The binder, an antibody Fv, covers one end of a four helix bundle protein from Candidatus Amesbacteria bacterium. That surface is made of a loop rich in aromatic residues, the helical turns on either side of it, and the two ends of the target chain.

Target: MVNRYEDLEIYQISVEIAIEVYKLTKRFPKEETYGIVDQLKRAVTSIGANMAEGFGRFYYKDKLVFFYHSRGSLFEVQHFLEISYRIGYITEEEKTNLFSKLNNLSVKLNNFISSIGKQGT

Starting design: VH: QVQLQQPGAELVKPGASVKLSCKASGYTIADYPMNWVKQRPGQGLEWIGNVDLIIGLINYNEKFKNKATLTVDTSSSTAYMQLSSLTSDDSAFYYCVRMDLGILDYWGQGTLVTVSA VL: EIVMTQAAPSVPVTPGESVSISCRSSKSLVSSEGYNMLNWFLQRPGQSPQLLIYRGSNRFSGVPDRFSGSGSETAFTLRTSRVEAEDVGVYYCMQGLKVPITFGSGTKLELK

In silico complex, binder last:
Amino acid sequence: MVNRYEDLEIYQISVEIAIEVYKLTKRFPKEETYGIVDQLKRAVTSIGANMAEGFGRFYYKDKLVFFYHSRGSLFEVQHFLEISYRIGYITEEEKTNLFSKLNNLSVKLNNFISSIGKQGT
Amino acid sequence: QVQLQQPGAELVKPGASVKLSCKASGYTIADYPMNWVKQRPGQGLEWIGNVDLIIGLINYNEKFKNKATLTVDTSSSTAYMQLSSLTSDDSAFYYCVRMDLGILDYWGQGTLVTVSA
Amino acid sequence: EIVMTQAAPSVPVTPGESVSISCRSSKSLVSSEGYNMLNWFLQRPGQSPQLLIYRGSNRFSGVPDRFSGSGSETAFTLRTSRVEAEDVGVYYCMQGLKVPITFGSGTKLELK
């Protein structure tokens, strides 16, 4: 039984990914500070932030909305990482490593959403 | 008929622990989160926390996270709340309450805990 | 946490009169689906609380239709028409939106 959002496995994974993205973006060109770097940081931190908000919501359908937003932010991170690869800011290996972690998080997040959805009508 | 059965009273000494029971009947206890509420005599209501077996979560009011421990035994259809390190401030009625889709629909009759030397 | 305020600690009434009880929240109680997550309970003398109204305006099963709830976001009203002796007790509002769940201080309905 989980009694704090910090103890959710999906939350812990989201924080690990966010830290990796923050480290990765340090090598991006300075002109991207308010461009793709800002977009990546906003999206990747939103994954965990929405999990924390959903955890604190008492009503199941309200929980679902926030966990759906977390999933949407996960896809947004993948989008910006793909662009970052194609314009040469990250290597194929760096993209593949992060996508592996994001896909693993996506599976676990979808399982959690499914369990809430069985009760949320 | 949904019913939540609680013992009427518990007399306990300061510093001890007590484990309050709430026997559910008329429904499957695992399908509805169980909540606990404190009411000091003649005073208002305070939510302590709940156990949600459906999604595997326990929620505690921060005020009670070091005081109360919530569990559910599905085989006996009984929810429990253990109160530790009892003081006179813990003397109160304690209700168990079923939750259905975010509403507290059925209440137990409450257990009066009296902490007295 | 969301603070629930019931400004009137008691309301004296004559049997057969209509009465309104007010509740305010420190933050909006509107859920992501647009529901007002506000509930009303009655605690009769010597009894546990019982649910009257959920989600601002919905009567719970078995509650007489003389009870109605209204309001939205931060301001809510419970109304009862033609008050009966069995309506005596303390009325509590509760927010069911965010942990920790919080109650108003209660409004006692007393017969004159």

All structures and effects on binding described here came from a prediction model, and none was measured in the laboratory. Residues are numbered sequentially along each chain, without an antibody numbering scheme. Each mutant was made from, and compared with, the best design so far, called the template. The first template had no reliably modelled position on the target, so its contacts could not be assigned.

## Light-chain position 101

The first edit was I to R at position 101, in light-chain CDR-L3, where the isoleucine had no assignable partner. It was predicted to be deleterious. The mutant also lacked a settled pose, so contacts could not explain the loss.

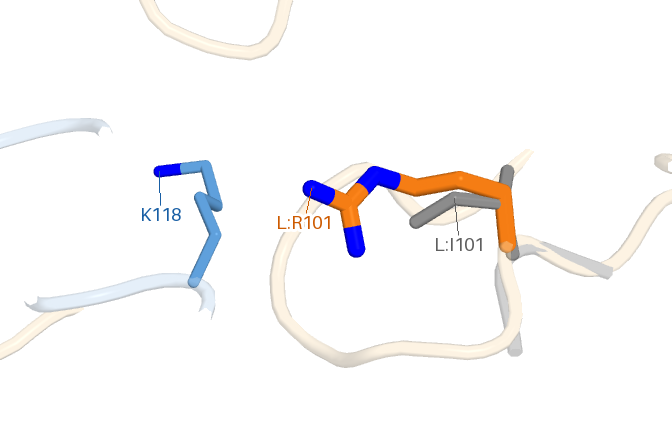
Light-chain I to R at position 101 near target K118, with the old binder laid onto the new pose, the old side chain gray, the new one orange and target residues blue. Here and below, any dashes link polar atoms that lie close in one sampled model; some don't hold up in repeat predictions, and the text doesn't count them.

## Heavy-chain position 50

Next came N to L at position 50, in heavy-chain CDR-H2, another residue without known contacts. The edit was predicted to be neutral. Leucine lay against target F58, a reasonable hydrophobic pairing, but the template stayed as it was.

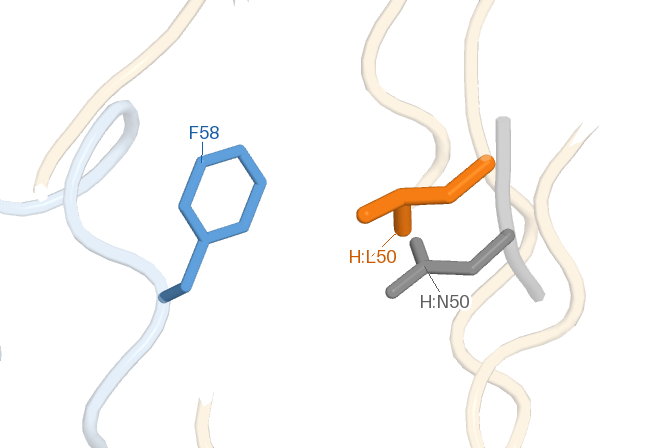
Heavy-chain N to L at position 50, with target F58.

## Heavy-chain position 57

The edit L to R at position 57 put a charge into heavy-chain CDR-H2, in place of a leucine whose surroundings were undefined. Predicted binding was weaker. No dependable pose emerged to show why.

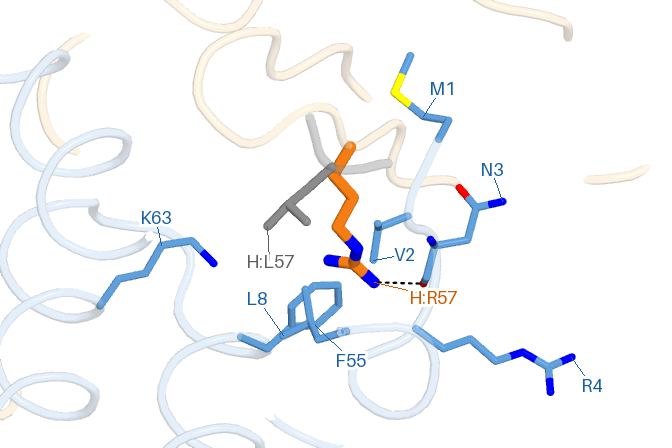
Heavy-chain L to R at position 57, with target M1 to R4, L8, F55 and K63.

## Heavy-chain position 56

In the same heavy-chain loop, G to S at position 56 added a small side chain where no contact could yet be assigned. Predicted binding was essentially unchanged. The docking remained uncertain, and the serine was not kept.

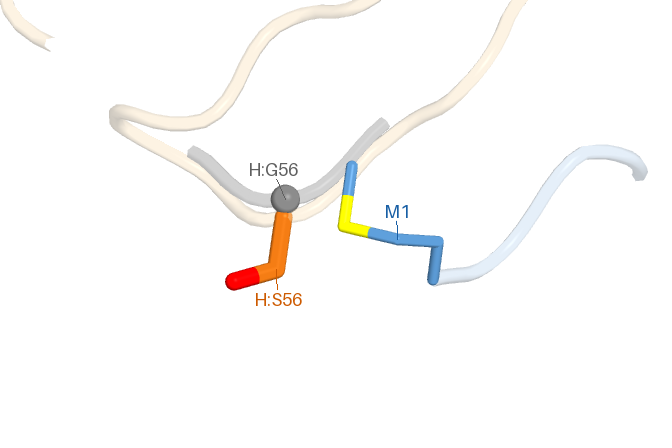
Heavy-chain G to S at position 56, with target M1.

## Light-chain position 37

The edit M to L at position 37 replaced a light-chain CDR-L1 methionine with no established partner. This was expected neither to help nor to hurt. Leucine rested on target Y59, but that contact apparently offered too little to change the template.

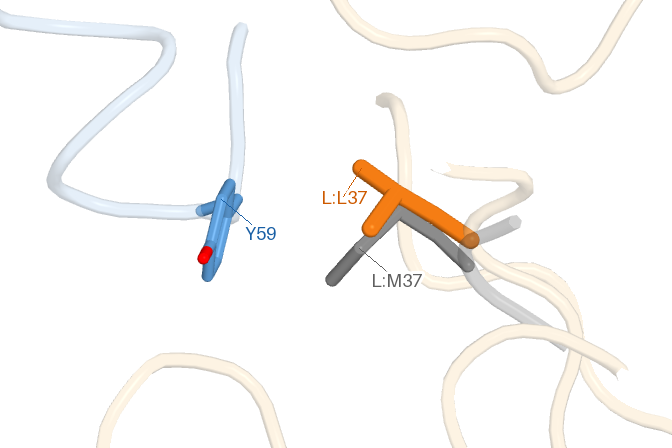
Light-chain M to L at position 37, with target Y59.

## Light-chain position 35

Nearby in light-chain CDR-L1, Y to H at position 35 shrank a ring whose contacts were likewise unknown. The predicted effect was neutral. Histidine only grazed target Y59, and the tyrosine was retained.

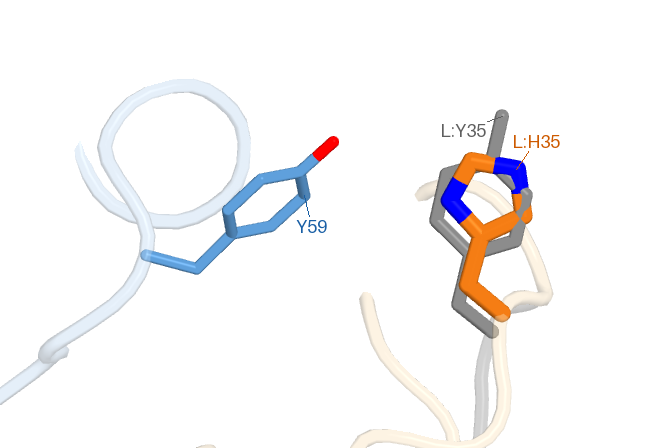
Light-chain Y to H at position 35, with target Y59.

## Heavy-chain position 57 and light-chain position 32

This mutant combined heavy-chain L to F at position 57 with light-chain S to L at position 32, in CDR-L1. Neither original residue had a defined contact. Together the edits left predicted binding about the same.

The phenylalanine settled among target V2, L8, F55 and F112. The leucine lay against target D62, V65 and F66, and its backbone hydrogen-bonded to D62. These plausible contacts brought no net gain, and neither edit was carried forward.

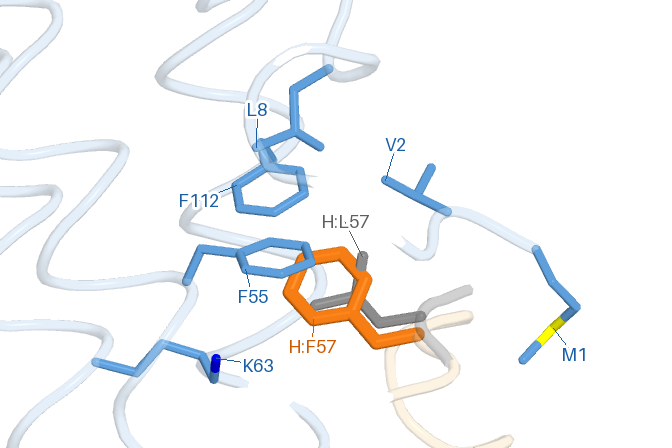
Heavy-chain L to F at position 57, with target V2, L8, F55 and F112.

## Light-chain positions 32 and 33

Two light-chain CDR-L1 edits came together, S to Q at position 32 and E to D at position 33, again at residues with no assigned partners. The pair was predicted to improve binding, and this mutant became the template.

Light-chain Q32 met target D62, V65 and F66 and made a backbone hydrogen bond to D62, just as leucine had. Light-chain D33 hydrogen-bonded to target Y59 and lay against Y59 and K61, although its charge was close to that of D62. The shorter acid may have helped seat the loop, but neither edit was tested alone.

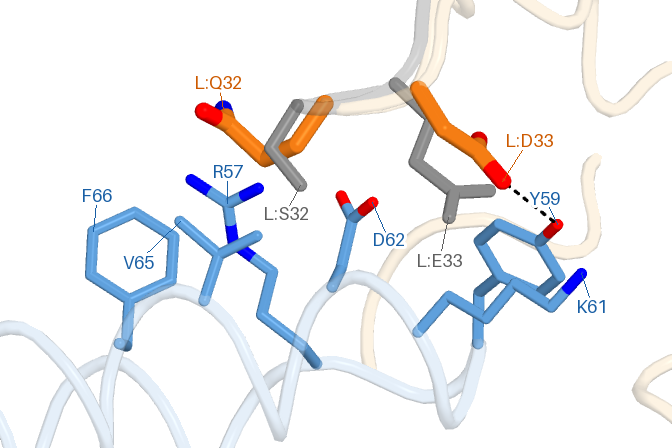
Light-chain S to Q at position 32 and E to D at position 33, with target Y59, K61, D62, V65 and F66.

## Serine at light-chain position 33

The light-chain edit D to S at position 33 removed the carboxylate that bonded to target Y59 and sat beside K61 and D62. It was predicted to impair binding.

Serine scarcely reached target K61 and D62, and light-chain S31 lost its packing on Y59. New contacts elsewhere, including a salt bridge from light-chain K98 to target E53, did not compensate. The aspartate's interactions were probably worth more than any relief from repulsion by D62.

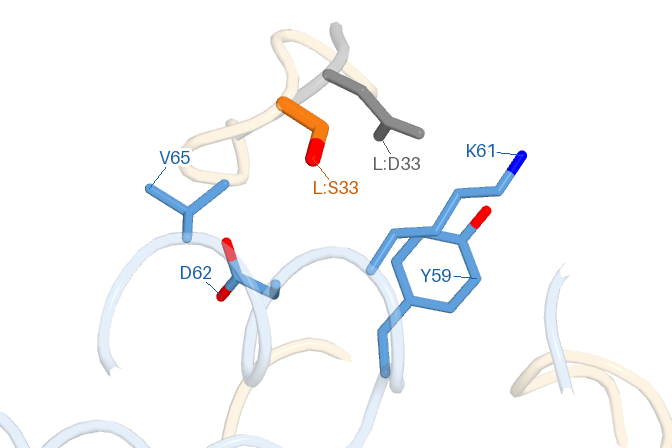
Light-chain D to S at position 33, with target Y59, K61 and D62.

## Tyrosine at light-chain position 33

With D to Y at position 33, a large ring replaced the same light-chain aspartate and its contacts with target Y59 and K61. This edit was expected to hurt.

Tyrosine hydrogen-bonded instead to target R71, farther along the helix. Light-chain S31 came off target Y59 and light-chain V99 came off F58, suggesting that the binder had shifted on the aromatic loop. Aspartate stayed in the template.

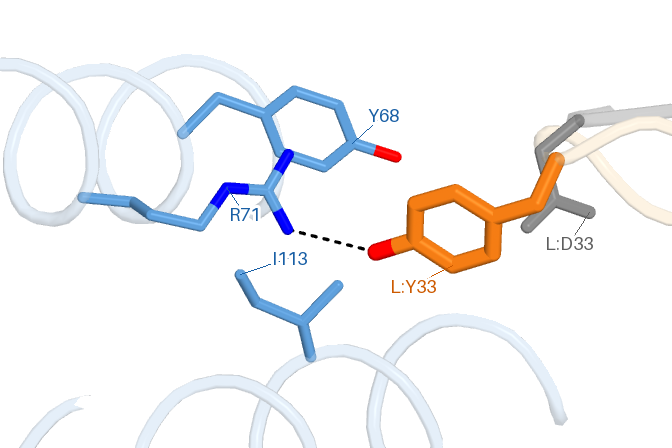
Light-chain D to Y at position 33, with target Y68, R71 and I113, and the old binder laid onto the new pose.

## Leucine at light-chain position 55

The edit R to L at position 55 replaced a light-chain CDR-L2 arginine that only brushed target Y59. Predicted binding was weaker. Leucine made no consistent contact with the target. Arginine's reach may have mattered, though so light a contact explains little.

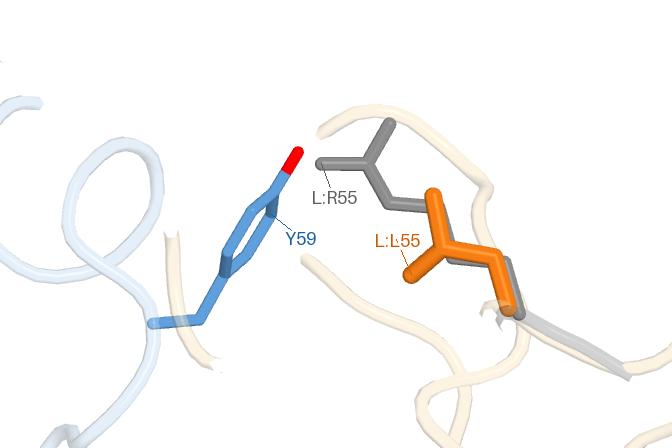
Light-chain R to L at position 55, with target Y59.

## Heavy-chain position 54

In heavy-chain CDR-H2, I to R at position 54 changed a residue resting on Q119, in the target's C-terminal tail. The edit was predicted to be beneficial and was carried into the template.

Arginine still rested on Q119, so its own contacts did not explain the gain. Elsewhere, heavy-chain M99 met target Y60, and light-chain L97 formed a main-chain hydrogen bond with target Y59. Heavy-chain I55 lost its packing on target K63, as did light-chain D33 on K61. A long polar side chain may suit this exposed edge and allow better seating overall.

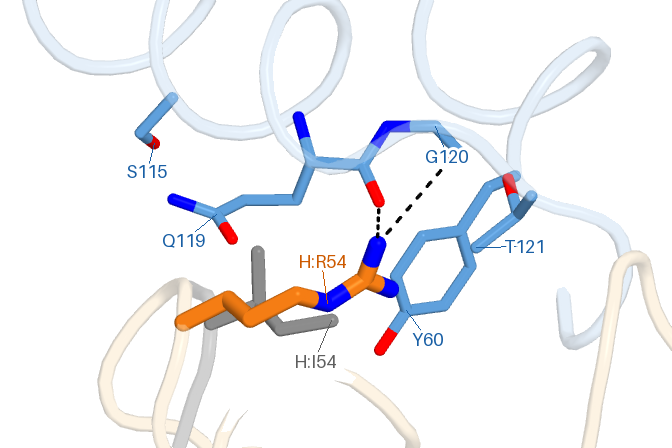
Heavy-chain I to R at position 54, with target Y60, S115 and Q119 to T121.

## Arginine at light-chain position 37

The light-chain edit M to R at position 37 replaced a methionine that now lay against target Y59. It was predicted to strengthen binding greatly, and the mutant became the template.

Arginine kept the contact with Y59 and added a salt bridge to target D62. Light-chain S31 traded its packing on Y59 for a hydrogen bond to D62, while light-chain Q32 lost its backbone bond there. Heavy-chain L104 and I55 gained target F58 and K63 respectively, and heavy-chain M99 left Y60. Methionine and leucine could both pack on Y59, so the likely advantage was a positive charge long enough to reach D62 as well.

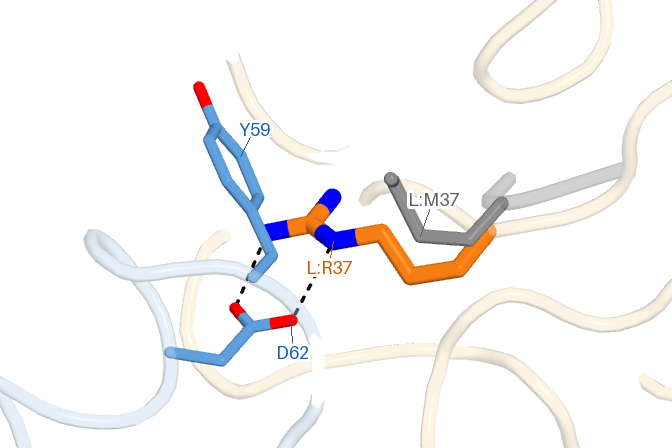
Light-chain M to R at position 37, with target Y59 and D62.

## Light-chain positions 31 and 33

This mutant carried light-chain S to D at position 31 and D to W at position 33. In the template, the serine hydrogen-bonded to target D62 and the aspartate formed a salt bridge with target K61. Predicted binding was much weaker.

The new aspartate pressed against the like-charged D62, and light-chain R37 lost its salt bridge to that residue. Tryptophan lay on target K61 and V65 and hydrogen-bonded to the K61 backbone, but could not replace the charge pair. Heavy-chain contacts were also reshuffled. Disruption of the charge network probably caused the loss, though it could not be apportioned between the edits.

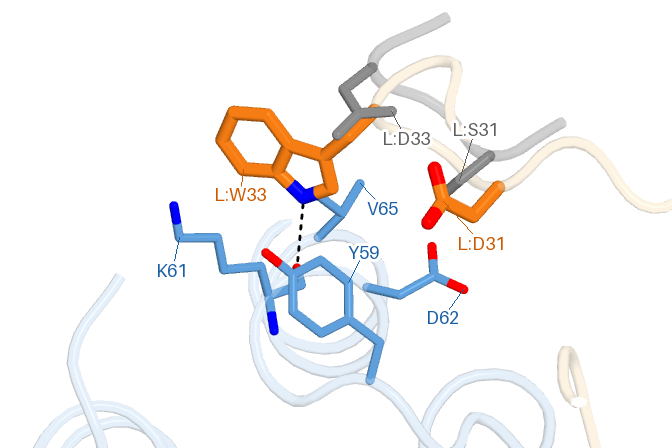
Light-chain S to D at position 31 and D to W at position 33, with target Y59, K61, D62 and V65.

## Lysine at light-chain position 55

The light-chain edit R to K at position 55 kept the charge of an arginine that by now packed on target Y59. It was predicted to weaken binding. Lysine made only glancing contact with the ring. Since leucine also did worse than arginine, the long side chain with its flat guanidinium group probably mattered more than charge alone.

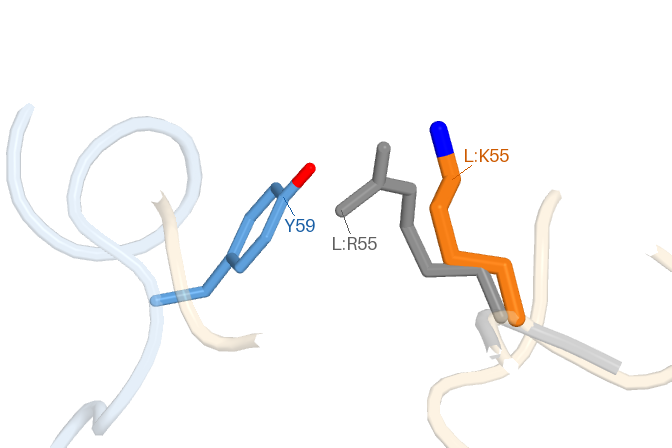
Light-chain R to K at position 55, with target Y59.

## The best design and what the target favors

The best design was the template carrying heavy-chain I to R at position 54 and light-chain S to Q at position 32, E to D at position 33 and M to R at position 37. Its predicted binding was far stronger than that of the starting design, and its interface was modelled with moderate confidence.

Final design: VH: QVQLQQPGAELVKPGASVKLSCKASGYTIADYPMNWVKQRPGQGLEWIGNVDLRIGLINYNEKFKNKATLTVDTSSSTAYMQLSSLTSDDSAFYYCVRMDLGILDYWGQGTLVTVSA VL: EIVMTQAAPSVPVTPGESVSISCRSSKSLVSQDGYNRLNWFLQRPGQSPQLLIYRGSNRFSGVPDRFSGSGSETAFTLRTSRVEAEDVGVYYCMQGLKVPITFGSGTKLELK

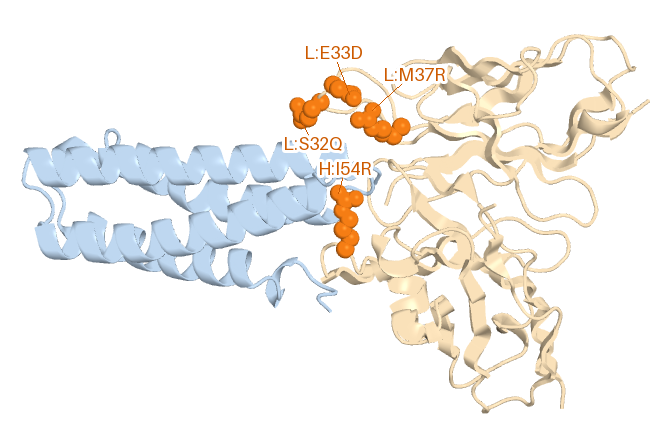
The whole final complex, with the target pale blue, the binder pale orange and side chains that differ from the start as orange spheres.

The predictions favored hydrophobic cover for target F58, supplied by heavy-chain M99 and L104 and light-chain V99 and I101. Main-chain hydrogen bonds tied light-chain L97 and V99 to target F58 and G56, and heavy-chain G56 and I58 to target V2. Heavy-chain L57 lay on target V2 and F55, a greasy site that probably disfavors charge. Heavy-chain D52 hydrogen-bonded to target Y60, while heavy-chain R54 and I55 packed on that ring, with the arginine also bonding to the backbone of target S115 and I116.

The clearest predicted preferences were around target Y59, K61 and D62. They favored arginines at light-chain positions 37 and 55 against Y59, the former also pairing with D62, and an aspartate at light-chain position 33 for K61. A small hydrogen-bond donor at light-chain position 31 fitted beside D62. On the light chain, the predictions argued against losing the acid at position 33, shortening the arginine at position 55, putting arginine at position 101 and, less certainly, placing an acid at position 31.